# Nanobody mutations at the surface of TsaE

The target is the tRNA threonylcarbamoyladenosine biosynthesis protein TsaE from Eubacteriales.

Target sequence: MIGNNIGRNAKPDDVICLVGDLGVGKTIITKGIAEALRINENITSPTFTIVNEYEGVNLNLYHFDTYRIVDENEMWEIGFEEYLYKKGICVIEWADTIKNLIPKNSIWIYIEKDLSKGEEYRKITIEN

Starting nanobody, numbered sequentially along the chain: EVQLVESGGGLVQAGGSLRLSCVASGITISNNILAWYRQPPGNERDWVATILAVLTFYADSVKGRFTVSRDNAKNTLYLQMNSLEPEDTATYYCWDILNDIWGQGTLVTVSS

Here is the predicted structure of the unmutated complex.
């Protein structure tokens, strides 16, 4: 058992926070999640709209990009708190910019390049 | 160089079980986004399951029967397949989504 990691099924209201520099792969991860939710739309980062909503087969995806957020009140104006409880999955790129608004049980994924190990190498660190 | 190698396929009777392995080399497999896909004979590739951190996602057709897991010490992704049906016959591939690397596949044949 110690060597085997069996995860849990994704459930409504799960929040996944993606942190890493521009171009590190955050939107690629979001596309992978969208495919698992059977979303057929093109996934693009909502840098200016802050949030895009996608309808999935069983769970909706609420995809955020908070890169441009300077004042956390901007998140309240778009109704961020409502998205946290709309029974979908929230995926938040640049979530560290709004860390105070993120539920404490959220999943944090940090993605880093390490050029000493090659340009394609990505180090992922996960906090629950 | 990064490689993924699937193994554990074979011929199995309906109702049986099989455990597929996907061994990674050239990277340290950890809590990455990893997926299993399958290609039935004469058909398109279908998504089977994804593991992202502690979260798992399953296609409706395999939910409750298949379980993904990983063993970080062996740098290996697993797919435990129970209650196999003839419709599960396919070549199974593992995919490292972030690095866009696919394995060569392992054939599973489920006979009635």
């Amino acid at each position: 058992m110690i060597g085997n990691n069996i995860g849990r099924n994704a459930k409504p209201d799960d929040v996944i926070c993606l942190v890493g520099d521009l171009g590190v792969g955050k939107t690629i991860i979001t596309k992978g999640i969208a495919e698992a939710l059977r979303i057929n739309e093109n996934i693009t980062s909502p840098t200016f709209t802050i949030v895009n909503e996608y309808e999935g087969v069983n769970l909706n995806l609420y995809h955020f990009d908070t890169y441009r957020i300077v004042d956390e009140n901007e998140m309240w104006e778009i109704g961020f708190e409502e998205y946290l409880y709309k029974k979908g999955i929230c995926v938040i790129e640049w979530a560290d910019t709004i860390k105070n608004l993120i539920p404490k049980n959220s999943i944090w994924i940090y993605i880093e390049k390490d050029l000493s190990k090659g340009e394609e190498y990505r180090k992922i660190t996960i906090e629950n | 160089e990064v490689q993924l190698v699937e193994s554990g396929g074979g011929l199995v009777q309906a109702g049986g079980s099989l455990r597929l392995s996907c061994v990674a080399s050239g990277i340290t497999i950890s809590n990455n986004i990893l997926a299993w896909y399958r290609q039935p004979p004469g058909n398109e590739r279908d998504w089977v399951a994804t593991i992202l951190a502690v979260l798992t996602f399953y296609a409706d057709s395999v939910k409750g029967r298949f379980t993904v897991s990983r063993d970080n010490a062996k740098n290996t992704l697993y797919l435990q397949m129970n209650s196999l049906e003839p419709e599960d016959t396919a070549t199974y591939y593992c995919w490292d989504i972030l690095n866009d690397i696919w394995g060569q596949g392992t054939l599973v044949t489920v006979s009635s």

All structures and outcomes here are computed rather than measured, with each effect judged by comparing predicted interfaces.

## The CDR loops

Design 1 introduces L55D, Y58S, L98W and N99Y, and comes out far behind the starting baseline in the prediction. No reliable pose is found. In the baseline, binder L55 in CDR2 rests against target R8, A10, D14, I16 and I107, while L98 in CDR3 meets target G25, I29, R122 and I124. Aspartate near a carboxylate and two isoleucines may be costly, though the four mutations cannot be separated.

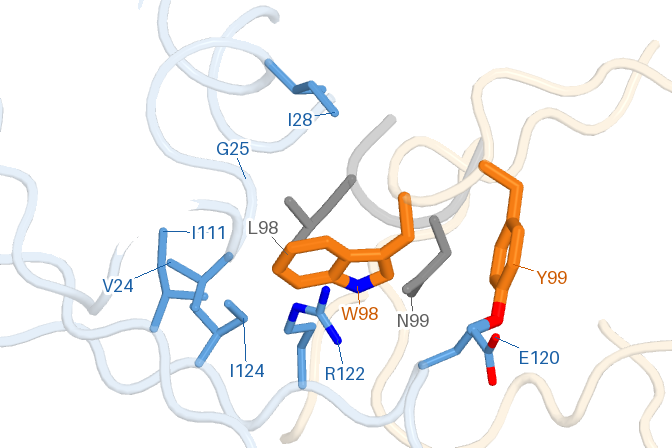
L98W and N99Y near target G25, E120, R122 and I124, with old side chains gray, new ones orange and target residues blue. In every panel, a dashed line is a polar contact in that particular model; the text follows the consensus of the predictions, so the two can differ.

Design 2 combines N32F, I33G, A53N and L55W, which together are expected to hurt greatly. The model cannot place this nanobody with confidence. Glycine removes the side chain that binder I33 in CDR1 lays against target I29, and tryptophan may overfill the site of binder L55.

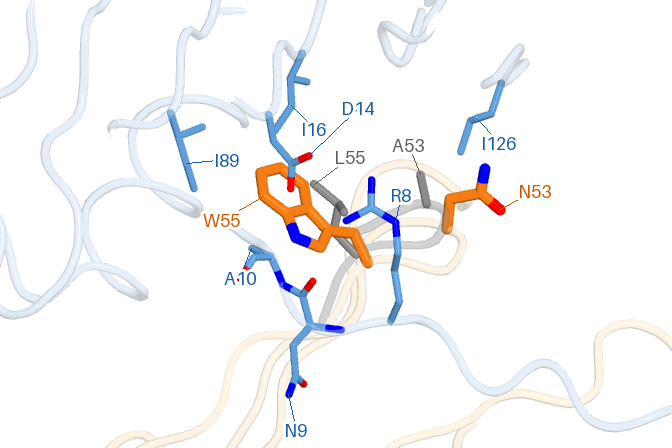
L55W and A53N, laid onto the baseline pose, near target R8, D14, I16 and I126.

With N99R alone, design 3 comes out ahead in the prediction and becomes the baseline. Binder N99 in CDR3 only grazes target E120 and R122, whereas R99 forms a hydrogen bond to the backbone of target R122. The longer side chain probably brings a donor within reach.

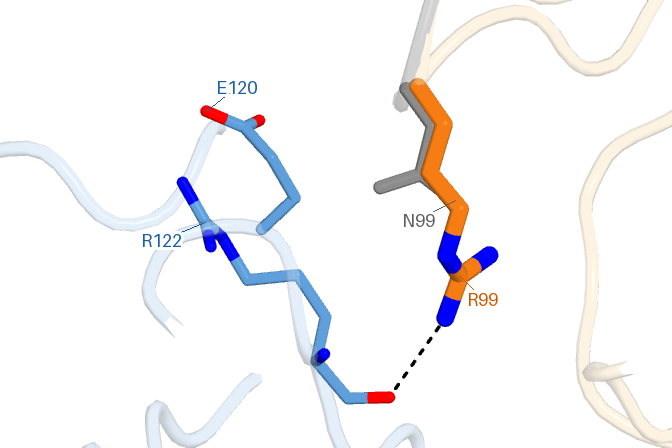
N99R beside target E120 and R122.

Design 4 carries A53G, V54S, L98R and R99N, and falls far behind in the prediction. Its pose is uncertain. The set removes the arginine just gained, trims binder A53 where it meets target I126, and makes V54 polar beside target I107. It also puts a charge at binder position 98, whose partners include the nonpolar target I124.

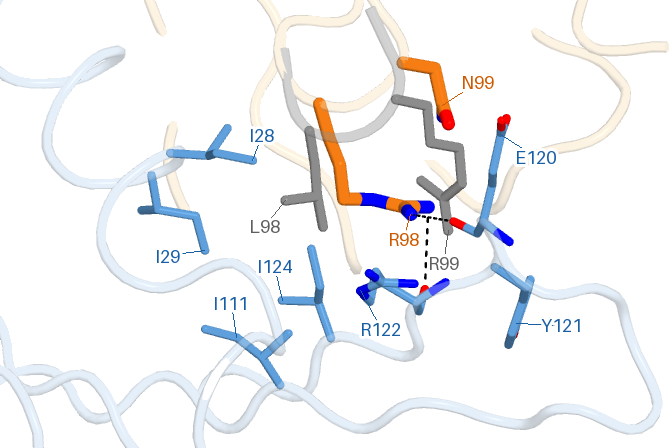
L98R and R99N near target I29, E120, R122 and I124.

In design 5, N31Q, N32R, I33F and R99K are expected to hurt substantially. No dependable complex emerges. All three CDR1 side chains grow, possibly crowding target I124 and I29, which binder N31 and I33 respectively contact in the baseline. Lysine keeps the charge of binder R99 but may not reproduce its hydrogen bond.

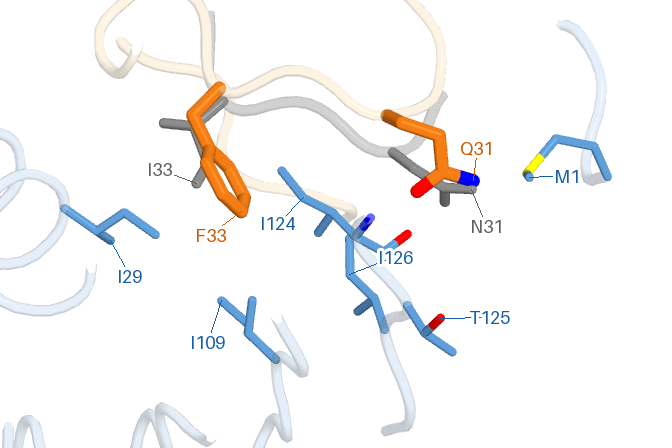
I33F and N31Q near target I29, I124, T125 and I126.

Design 6, with N31S, F57N and L98I, comes out far behind in the prediction. It too lacks a trustworthy pose. Binder F57 in CDR2 covers target A10, A36, L37 and I89, a nonpolar patch that a small amide would cover poorly. That is a plausible cause, although the other mutations may contribute.

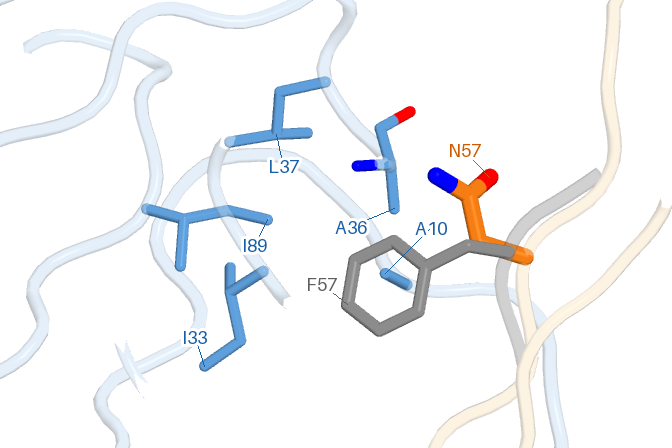
F57N, laid onto the baseline pose, near target A10, A36, L37 and I89.

## CDR2 beside the target's strands

Design 7 makes the single mutation A53P, which is expected to hurt severely. The model no longer settles on a pose. Binder A53 touches I126 on a target strand, and its neighbor V54 bonds backbone to backbone with target R8. Proline restricts the backbone and removes its amide hydrogen, so it may distort this stretch of CDR2.

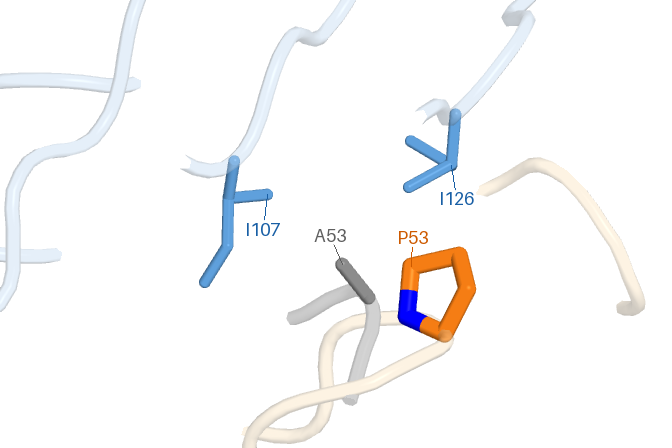
A53P near target I107 and I126.

A53K, the only mutation in design 8, comes out far behind in the prediction. Again the placement is unreliable. A long, charged side chain replaces the methyl group facing target I126. Together with the proline result, this suggests a snug, nonpolar site that tolerates little change in shape.

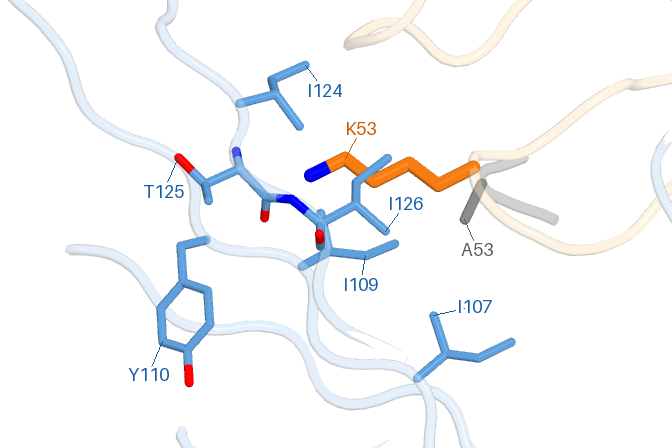
A53K, laid onto the baseline pose, near target I107, I109, I124 and I126.

## The target's helix face and N-terminal loop

Design 9 brings N31H, Y58W and I97L, a combination expected to help. Binder I97 in CDR3 contacts target G32, while L97 also reaches I28 and I29 on that helix, perhaps because leucine branches farther from the backbone. In CDR2, W58 makes a hydrogen bond to target N9, where tyrosine simply rested against it.

Binder H31 only brushes target I124, T125 and I126, and binder T56 loses its packing on target G7 and its side-chain bonds to the target backbone at R8 and N9. No single mutation can be credited, and all three enter the baseline.

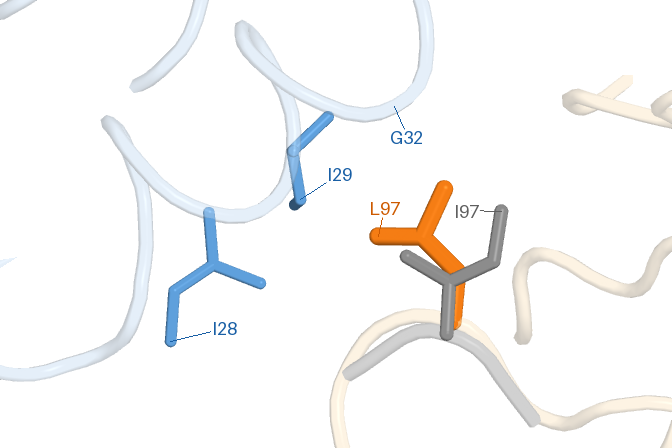
I97L beside target I28, I29 and G32.

Design 10 applies A53M, T56G, F57V and L98N, and lands far behind in the prediction. No convincing pose remains. Binder T56 pairs its backbone with target R8 and A10, an arrangement that flexible glycine may loosen. The set also enlarges binder position 53 and reduces nonpolar surface at 57 and 98, both of which face target helix residues.

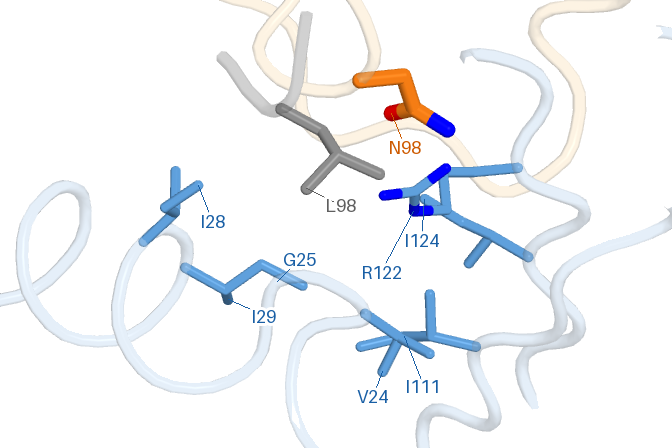
L98N, laid onto the baseline pose, near target G25, I28, R122 and I124.

Design 11, carrying V54I, T56M, W58Y and L98F, comes out ahead in the prediction and replaces the baseline. Binder F98 keeps the leucine's contacts with target G25, I28, R122 and I124 and adds I29 and I111, suggesting that the ring fills the space between helix and strands more fully. Binder I54 and M56 preserve the backbone pairing, and M56 also leans on target G7 and R8, although I54 loses contact with target N128.

Binder Y58 gives up the hydrogen bond to target N9. Elsewhere, binder A53 shifts from target I126 to I107, and framework R70 gains a backbone bond to target N5. The improvement belongs to the set as a whole.

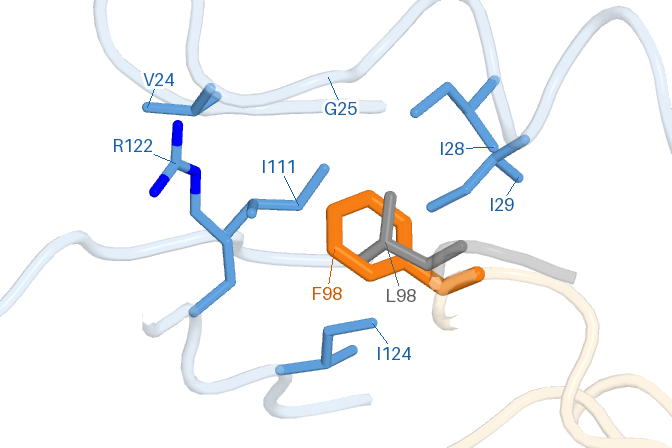
L98F among target G25, I28, I29, I111, R122 and I124.

## The rim and core of the interface

Design 12 contains only S30A, and it is expected to hurt greatly. Serine and alanine at this CDR1 position both make only glancing contact with target I126. Binder W47 loses contact with target R38 and R70 loses its bond to target N5, while I54 regains target N128. These distant shifts do not clearly explain so large a loss.

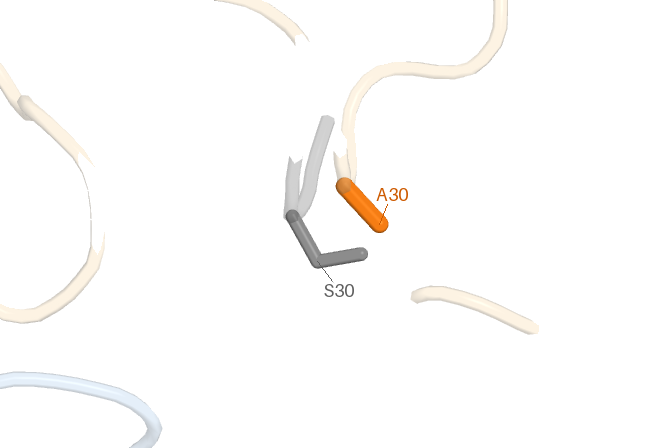
S30A, with no target residue close enough to be drawn.

Design 13 combines L52K, I54L, L55I and F98M, and the prediction puts it far behind. The binding mode becomes uncertain. Binder L52 in CDR2 sits among target I16, I33, I107 and I109, where burying a lysine charge would probably be expensive. The simultaneous loss of the binder's F98 ring and the altered branching at 54 and 55 may also matter.

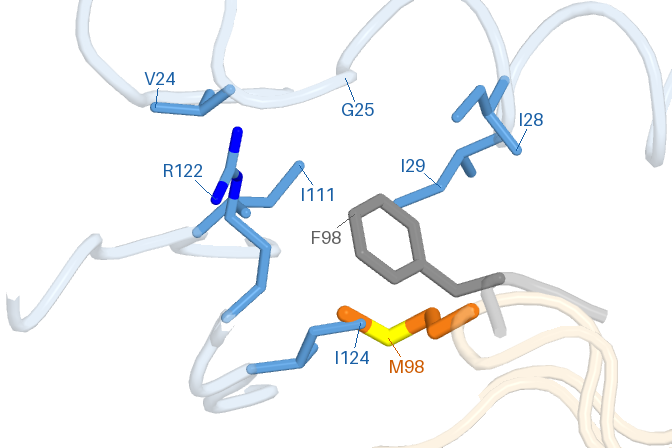
F98M, laid onto the baseline pose, near target I28, I29, I111 and I124.

In design 14, Y58W alone is expected to help, and it joins the baseline. Packing by the tyrosine on target N9 gives way to a hydrogen bond, presumably from the indole NH, and binder R70 gains a backbone bond to target N4. This isolated comparison suggests that design 11 advanced despite losing the tryptophan.

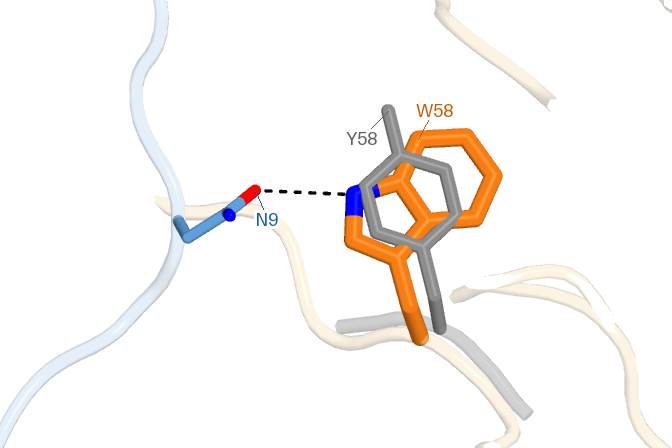
Y58W beside target N9.

Design 15 restores three starting residues through H31N, M56T and F98L, and comes out far behind in the prediction. Binder H31 lies against target T125 and I126 and bonds to the backbone of I126, whereas N31 merely skims target R122 and I124. Binder L98 lacks the ring's contacts with target I29, I111 and I124, while T56 keeps the backbone pairing. Gains elsewhere, including a bond from binder Y37 to target E35, do not compensate. Weaker coverage of the target's strands is a likely explanation.

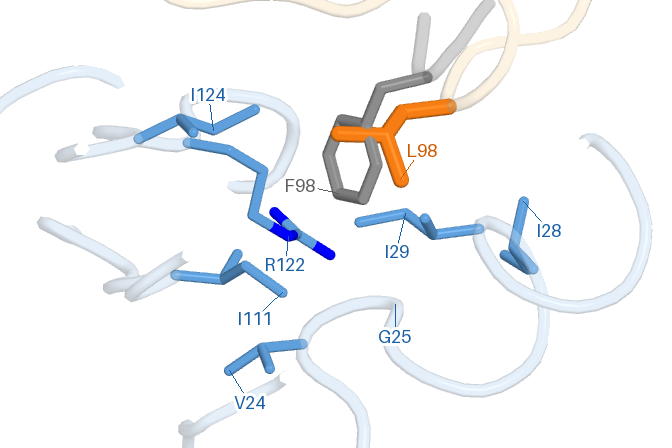
F98L among target G25, I28, I29, I111, R122 and I124.

N32F, T50M and F98V make up design 16 and are expected to hurt badly. The model offers no credible pose. Valine is probably too short to span target I28, I111 and I124 as binder F98 does. Binder N32 and T50 have only marginal contacts, with target I124 and I126 and with A36 respectively, but bulkier replacements could still disturb the loops.

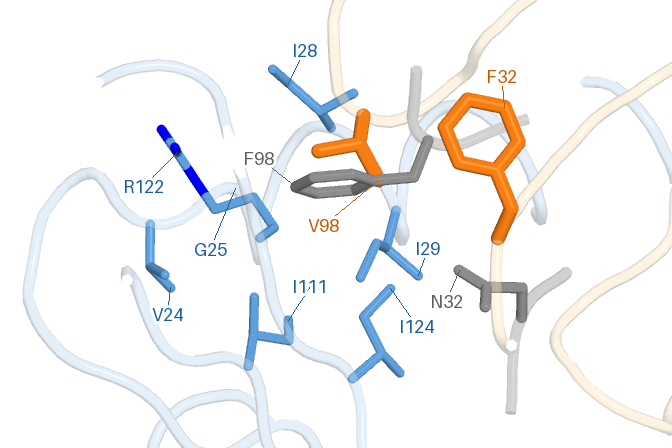
F98V and N32F, with target I28, I29, I111 and I124 drawn.

## The resulting interface

Design 14 is the best overall, far ahead of the start in the prediction and with a confidently modelled interface. It carries N31H, V54I, T56M, Y58W, I97L, L98F and N99R.

Its sequence: EVQLVESGGGLVQAGGSLRLSCVASGITISHNILAWYRQPPGNERDWVATILAILMFWADSVKGRFTVSRDNAKNTLYLQMNSLEPEDTATYYCWDLFRDIWGQGTLVTVSS

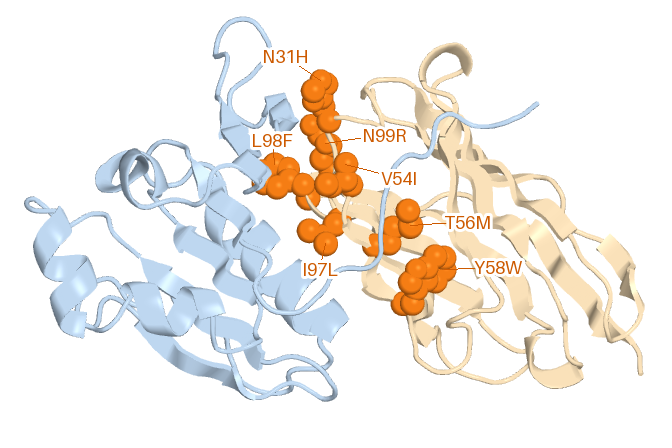
The whole complex, with the target pale blue, the binder pale orange and side chains that differ from the start as orange spheres.

The predictions favor a nonpolar core. Binder L52 and L55 cover the target's strand isoleucines, with a small alanine at 53. Binder F57 covers target A10, A36 and L37, L97 lies along the helix, and F98 bridges helix and strands. Support for these residues, apart from A53, comes from contacts and combined mutations.

Around that core, the predictions favor backbone pairing of binder positions 54 and 56 with target R8 and A10, and side chains able to hydrogen bond at the rim. Binder W58, reaching target N9, and R99, reaching the backbone of target R122, each help in isolation; H31, reaching the backbone of target I126, is supported only in combination.

The predictions disfavor proline or lysine at binder position 53 and alanine in place of S30. Less conclusively, they argue against charged or polar side chains at 52, 55, 57 and 98, and against shrinking the rings at 57 and 98.